The surface of the mRNA interferase MazF that this nanobody covers combines a helix near the C-terminus, bearing both hydrophobic and charged side chains, with a largely polar stretch of neighbouring strands. All structures and binding effects described here are computed rather than measured.

The target sequence is: MDKDPEISEIWTARIYFKGKVGKNKPRPVLIINFQEESGEYTIQEITSVKPKDPPTYYDGFKKVIEKWKESGLDEPSYVKCAPTNTHKVERVRLKDYIGITSEDDFEAIIEKIFDSRKLPK

The starting nanobody is: EVQLVESGGGLVKPGGSLRLSCAASGFTIKFNPMFWFRQAPGKEREFVSAITLLGKTDYADSVKGRFTISRDNAKNSLYLQMNSLRAEDTAVYYCVTKQIVGPEPEPYWGQGTLVTVSS

Predicted complex (target, then binder):
Amino acid sequence: MDKDPEISEIWTARIYFKGKVGKNKPRPVLIINFQEESGEYTIQEITSVKPKDPPTYYDGFKKVIEKWKESGLDEPSYVKCAPTNTHKVERVRLKDYIGITSEDDFEAIIEKIFDSRKLPK
Amino acid sequence: EVQLVESGGGLVKPGGSLRLSCAASGFTIKFNPMFWFRQAPGKEREFVSAITLLGKTDYADSVKGRFTISRDNAKNSLYLQMNSLRAEDTAVYYCVTKQIVGPEPEPYWGQGTLVTVSS
Repeated sequence: MDKDPEISEIWTARIYFKGKVGKNKPRPVLIINFQEESGEYTIQEITSVKPKDPPTYYDGFKKVIEKWKESGLDEPSYVKCAPTNTHKVERVRLKDYIGITSEDDFEAIIEKIFDSRKLPK
Repeated sequence: EVQLVESGGGLVKPGGSLRLSCAASGFTIKFNPMFWFRQAPGKEREFVSAITLLGKTDYADSVKGRFTISRDNAKNSLYLQMNSLRAEDTAVYYCVTKQIVGPEPEPYWGQGTLVTVSS
């Protein structure tokens, strides 16, 4: 029996990328929420592609995982914090446990995720 | 699943103080922005105060210097200290959070607690 994903953990997931039909290699994702009623997880994409210098518009949504090694990642990595990088997935799409982000990293990442979106009144 | 339960409202004279509490369950407030909103009779809901994950605070101009938002992550609770209360502070006060469920955040509201400021 495999453990179930928990919030703040990093797992591999099979997700479809826009414009990349047939590319379904498992990729690292951050677990940011879970909906008990549906059994779905909310995940955020992770990339090892560092921001350019000067940064592109999309690089502005990247948040570094400061303690990437302690979190089980093989190289320096970033969470992509834009709304288009957020996905709802069923448990079956989450394959392998990689690790868990530090508390400080997770807090900073979640803050950037909210900062990237308008807050309605 | 997500629940926000406000308490601490009541009747208080002008110039008085109240401390509102909001007990959260079904999520951890540490990783979510938290808000106080209020609604006076016959008026629209209005922003009162906010606190971010890193503890940054914001206040409506009408309450700055009189109200203080705080959180206790160990108790999973949000607070609003209200000092120098005025009649115009009379309202139902709501505890609010936002959750990332899909690409866009979803708001969650408590049932509210009534504050009446009257002589």

Residues are numbered sequentially along each chain, without an antibody numbering scheme. Edits always concern the binder, and each variant is compared with the parent, the best design up to that point.

F35M+P107T changes a CDR1 residue and a CDR3 residue, neither in sustained contact with MazF. The variant is predicted to bind more tightly and becomes the parent. The new side chains make no lasting contact either, so the interface does not explain the gain.

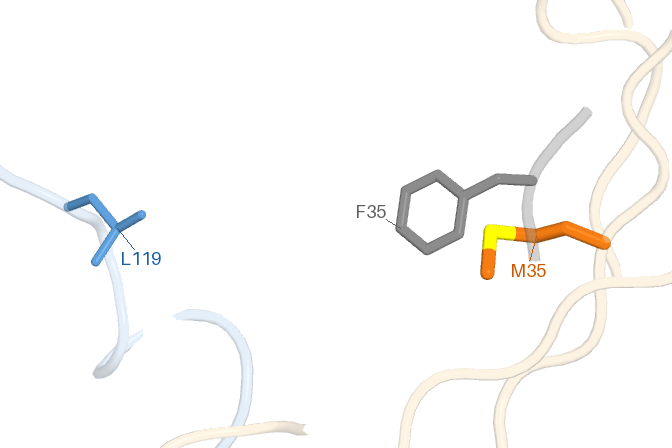
F35M is shown near target L119, with the old side chain in gray, the new one in orange and the target residue in blue. Here and below, any dashes link polar atoms that lie close in one sampled model; only those that persist from model to model count as bonds in the text.

In N32F+V101N, the CDR1 asparagine has no regular partner, while the CDR3 valine rests against target Q35 and forms a backbone hydrogen bond to target T42. Together the edits are predicted to be advantageous, and both are carried forward. The phenylalanine reaches target I7 and N33, and the new asparagine hydrogen-bonds to target N33 while staying against Q35. Added burial, the new polar bond or both could account for the improvement.

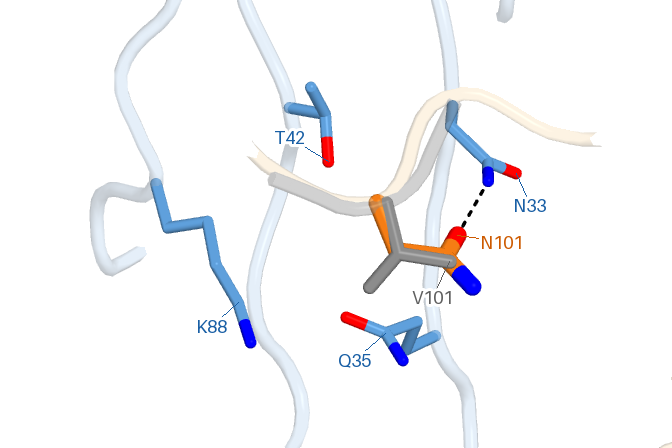
V101N is shown with target N33, Q35, T42 and K88.

F31D+F32Y replaces adjacent CDR1 phenylalanines, the first touching target I7 and F106, the second target I7 and N33. Predicted binding is far weaker, and the parent stands. The nanobody cannot be placed reliably, so its new contacts are unknown, although a carboxylate would plausibly be costly to bury in the hydrophobic site of binder position 31.

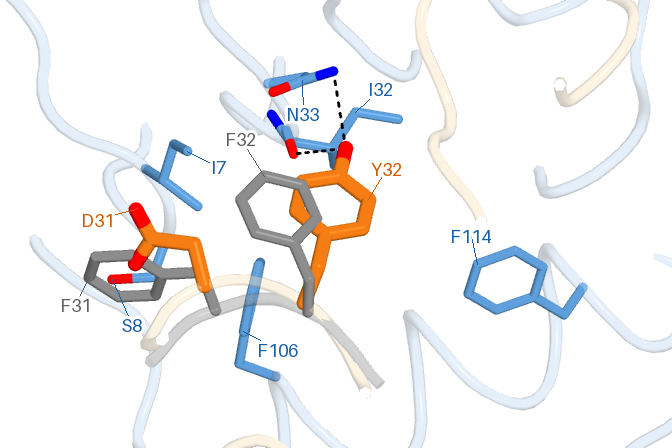
F31D and F32Y are shown with target residues including I7, N33 and F106.

F31T exchanges only the ring that lies against target I7 and F106. This variant is predicted to bind more weakly and is set aside. Threonine reaches both residues but probably covers them less fully. Nearby, binder F32 trades target I7 for F114, and binder L53 loses its backbone hydrogen bond to target E107.

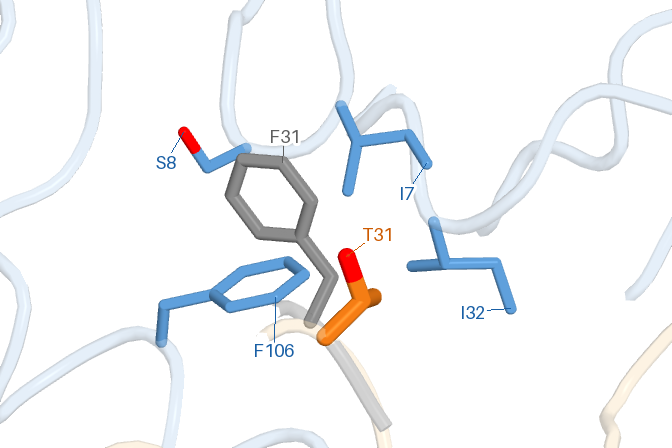
F31T is shown with target I7, S8, I32 and F106.

L54G+N101D alters the CDR2 leucine that lies across target E103, D104 and E107, together with the asparagine bonded to target N33. The pair is predicted to be damaging and is not kept. Glycine only grazes target E107, and the aspartate hydrogen-bonds to target Q35 in place of N33. Lost coverage of the helix is a likely cost, but it cannot be separated from the effect of the new charge.

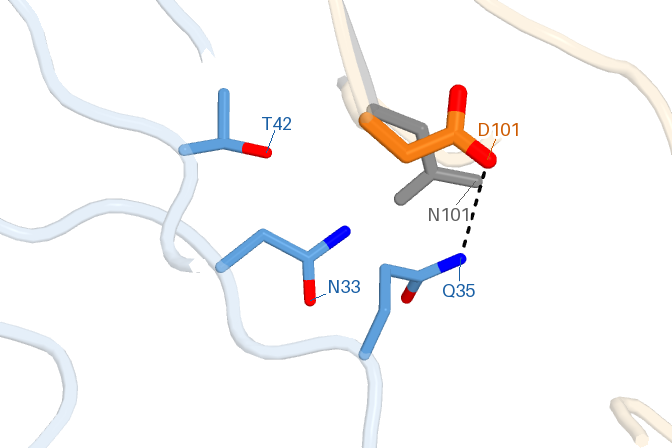
N101D is shown with target N33, Q35 and T42.

I100D+N101G removes the same asparagine and the preceding isoleucine, which sits among target I32, I113 and F114 and bonds through its backbone to target N33. Much weaker binding is predicted, leaving the parent in place. No dependable model of the complex emerges. A charge facing this hydrophobic cluster is probably unfavorable, and glycine may also loosen CDR3.

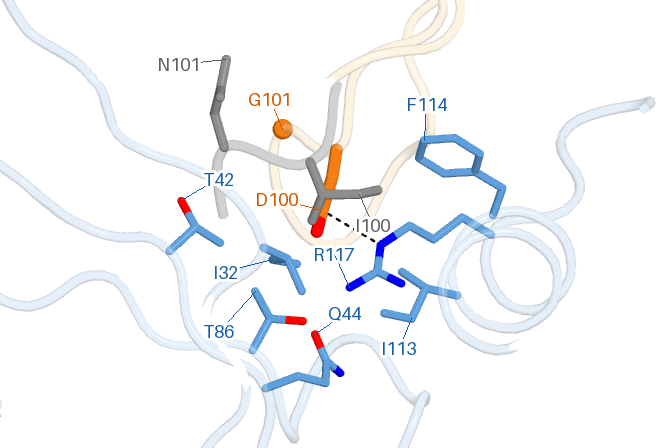
I100D and N101G are shown with target residues including I32, I113 and F114.

F32Y, taken alone, adds a hydroxyl to the ring touching target I7 and N33. The variant is predicted to bind more tightly and becomes the parent. Tyrosine hydrogen-bonds to the backbone of target I32 and contacts target N33, I110 and F114, while binder K30 gains a salt bridge to target E103. A ring with a polar tip appears to suit this junction of hydrophobic helix and strand backbone. The result also points to F31D as the damaging edit in F31D+F32Y.

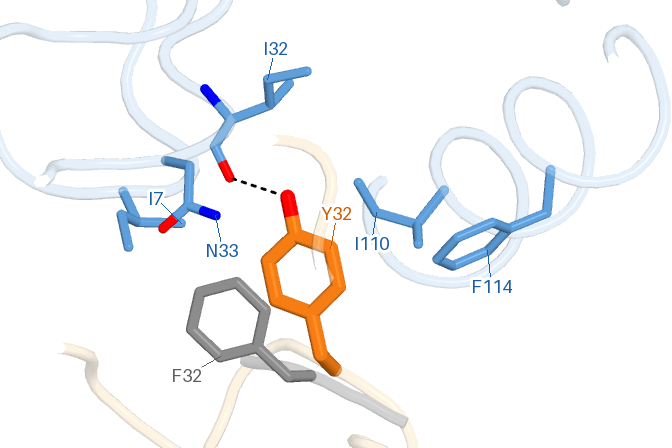
F32Y is shown with target I7, I32, N33, I110 and F114.

P103D replaces a CDR3 proline that leans on target P83 and makes a backbone hydrogen bond to target R117. The edit is predicted to be severely damaging and is dropped. The hydrogen bond survives, but the contact with target P83 disappears, as does that between binder I100 and target I110. Proline's nonpolar ring and rigidity seem to matter more than any attraction between aspartate and the nearby arginine.

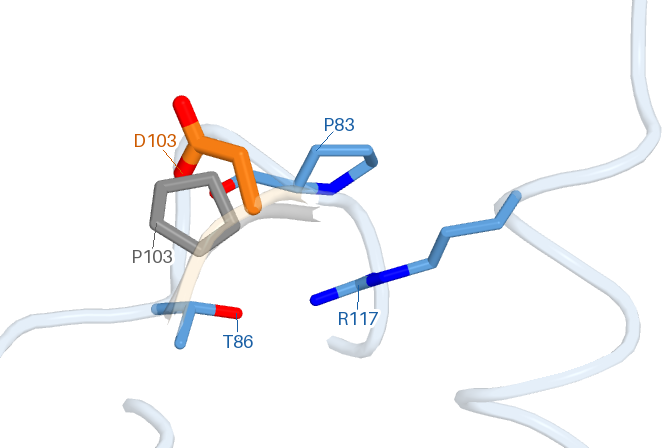
P103D is shown with target P83, T86 and R117.

N101V+E106V changes the asparagine that meets target N33 and Q35, along with a CDR3 glutamate lacking a stable partner. The combination is predicted to be tolerated, with no clear gain, so the parent is retained. Binder V101 keeps the contact with target Q35 but gives up the bond to N33. Binder Y32 shifts its hydrogen bond to that target asparagine, and binder K98 bonds to the backbone of target P120, which may compensate.

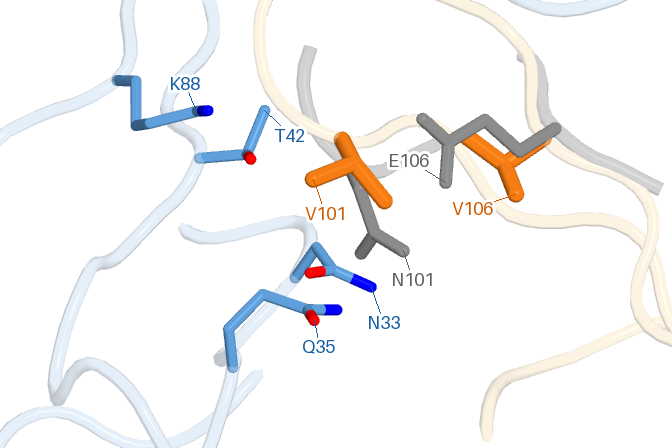
N101V and E106V are shown with target N33, Q35, T42 and K88.

T28S+N101V again replaces the partner of target N33 and Q35, now alongside a CDR1 threonine with no persistent contact. The variant is predicted to bind more weakly and is not adopted. Serine also remains unengaged, while valine touches target Q35 and makes a backbone bond to target T42. Binder Y32 loses target I110 and its bond to I32, and binder K30 loses its salt bridge. The latter two losses also occur in N101V+E106V, so the contacts explain the difference poorly.

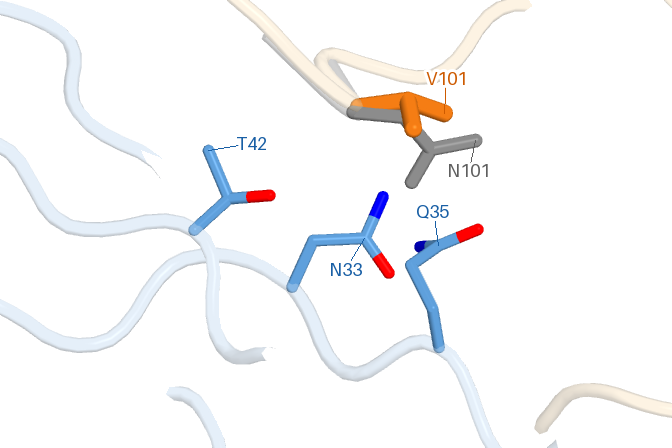
N101V is shown with target N33, Q35 and T42.

N101I puts a larger branched side chain in place of the amide that engages target N33 and Q35. Predicted binding is essentially unchanged, and the parent stays. Isoleucine lies against target Q35 and forms a backbone hydrogen bond to target T42, while binder E104 gains a salt bridge to target K121. The bond from this position to target N33 thus appears replaceable.

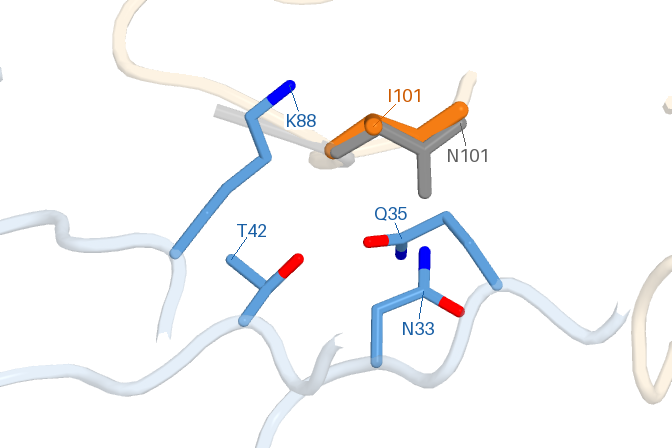
N101I is shown with target N33, Q35, T42 and K88.

L54H+P103V alters the leucine spanning target E103, D104 and E107 and the proline beside target P83 and R117. This pair is predicted to bind far more weakly and is discarded. Histidine retains only target E107, which loses its hydrogen bond from binder T52, whereas valine preserves both of the proline's contacts. A poorer fit of CDR2 is plausible, though CDR3 may also have lost rigidity.

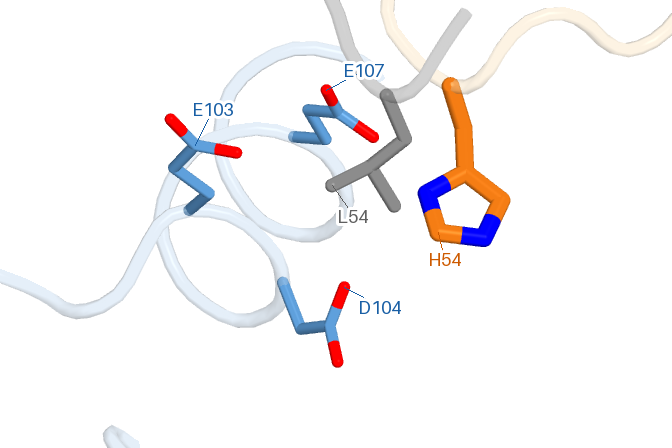
L54H is shown with target E103, D104 and E107.

L54K+N101W replaces that leucine on the acidic part of the helix and the asparagine next to target N33 and Q35. The predicted loss of binding is large, and neither edit is kept. Lysine forms a salt bridge with target D104, and tryptophan covers target N33 and Q35, but the bridges from binder K30 and K56 to target E103 and E107 vanish. A new charge pair may therefore come at the expense of existing ones, although the bulky tryptophan could share responsibility.

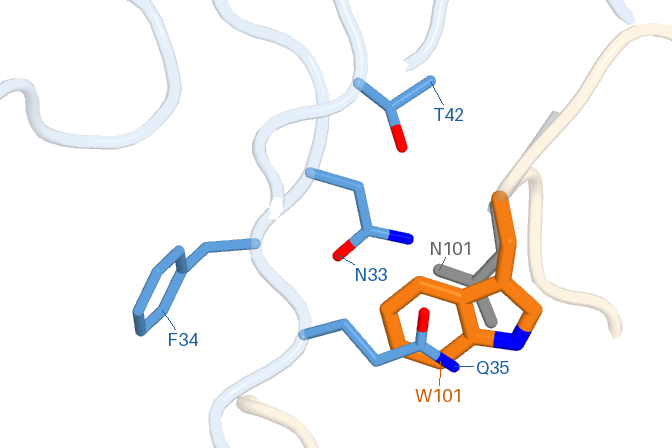
N101W is shown with target N33, F34, Q35 and T42.

T52E+L54F changes two CDR2 partners of target E107: a hydrogen-bonding threonine, and the leucine that also touches target E103 and D104. The edits are predicted to be strongly damaging, so the parent is unchanged. Glutamate finds no stable partner, and phenylalanine sits against target E107 and A108 without the leucine's backbone bond. Repulsion from the acidic surface and an ill-fitting ring are both possible causes.

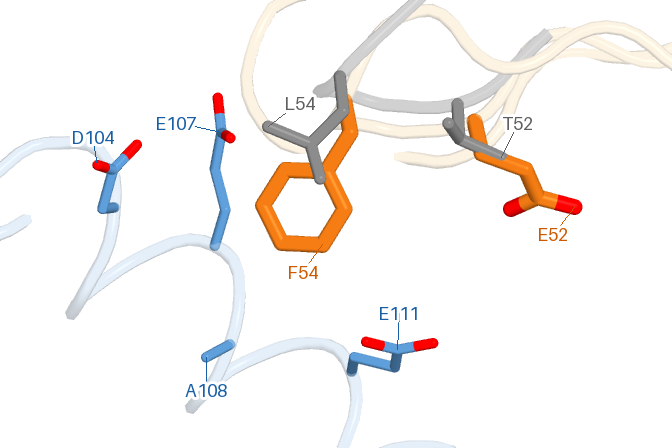
T52E and L54F are shown with target D104, E107, A108 and E111, with the old binder superimposed on the new pose.

F31L substitutes an aliphatic side chain for the ring contacting target I7 and F106. The variant is predicted to bind much more weakly and is rejected. Leucine keeps target I7 but misses F106, binder Y32 loses target I110, and binder L53 and K56 lose their polar links to target E107. Hydrophobicity alone seems insufficient here, and the ring's shape may help seat both CDR1 and CDR2.

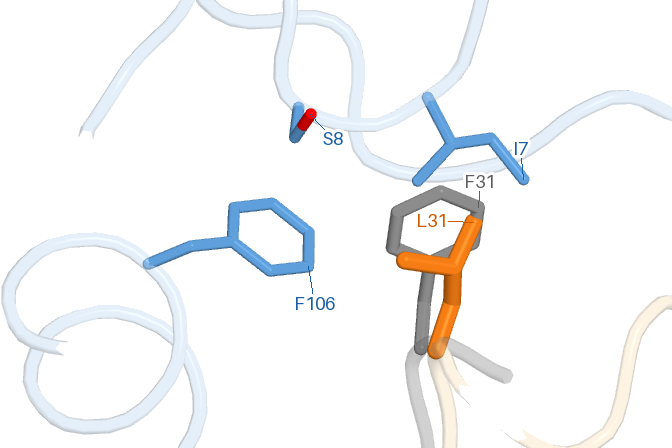
F31L is shown with target I7, S8 and F106.

E106V alone changes the CDR3 glutamate that has no lasting contact with MazF. It is predicted to be neutral and is not carried forward. Valine is equally unengaged, which suggests that N101V was also close to neutral when paired with it.

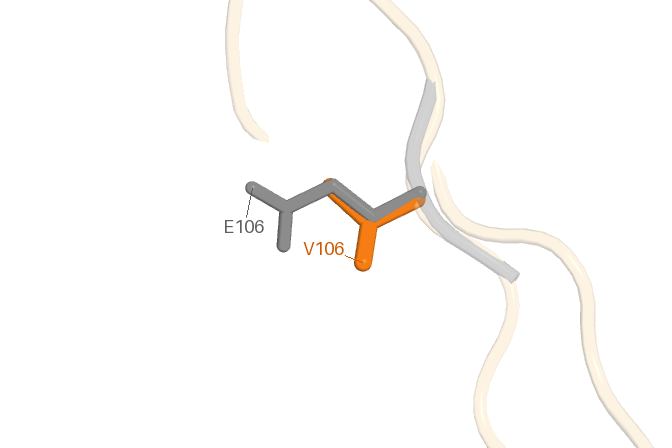
E106V is shown with no target residue near enough to be drawn.

The best design of the series is the parent established by F32Y. It differs from the start by N32Y+F35M+V101N+P107T and is predicted to bind far more tightly, with a confidently modelled interface.

Its sequence is: EVQLVESGGGLVKPGGSLRLSCAASGFTIKFYPMMWFRQAPGKEREFVSAITLLGKTDYADSVKGRFTISRDNAKNSLYLQMNSLRAEDTAVYYCVTKQINGPEPETYWGQGTLVTVSS

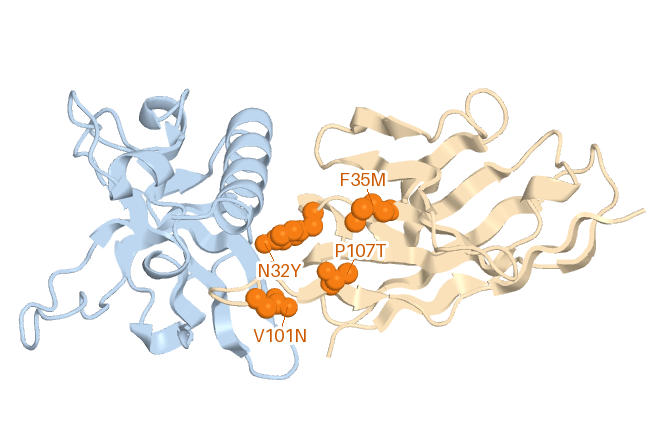
The whole final complex is shown with MazF in pale blue, the nanobody in pale orange and the side chains that differ from the start as orange spheres.

The predictions favor a binder that covers the hydrophobic face of the MazF helix while hydrogen-bonding to the adjacent strand. In CDR1, this means phenylalanine at position 31 against target I7 and F106, and tyrosine at 32 linking target I110 and F114 to the backbone of target I32. In CDR3, they favor isoleucine at 100 in the hydrophobic cluster and proline at 103 against target P83, while position 101 accepts asparagine, isoleucine and probably valine. In CDR2, they favor keeping binder T52, L53, L54 and K56 around target E107, although the evidence there comes only from paired edits. The changes to avoid are smaller or non-aromatic residues at binder position 31, aspartate at 103 and probably at 100, and replacements of binder L54, even one whose charge complements the target.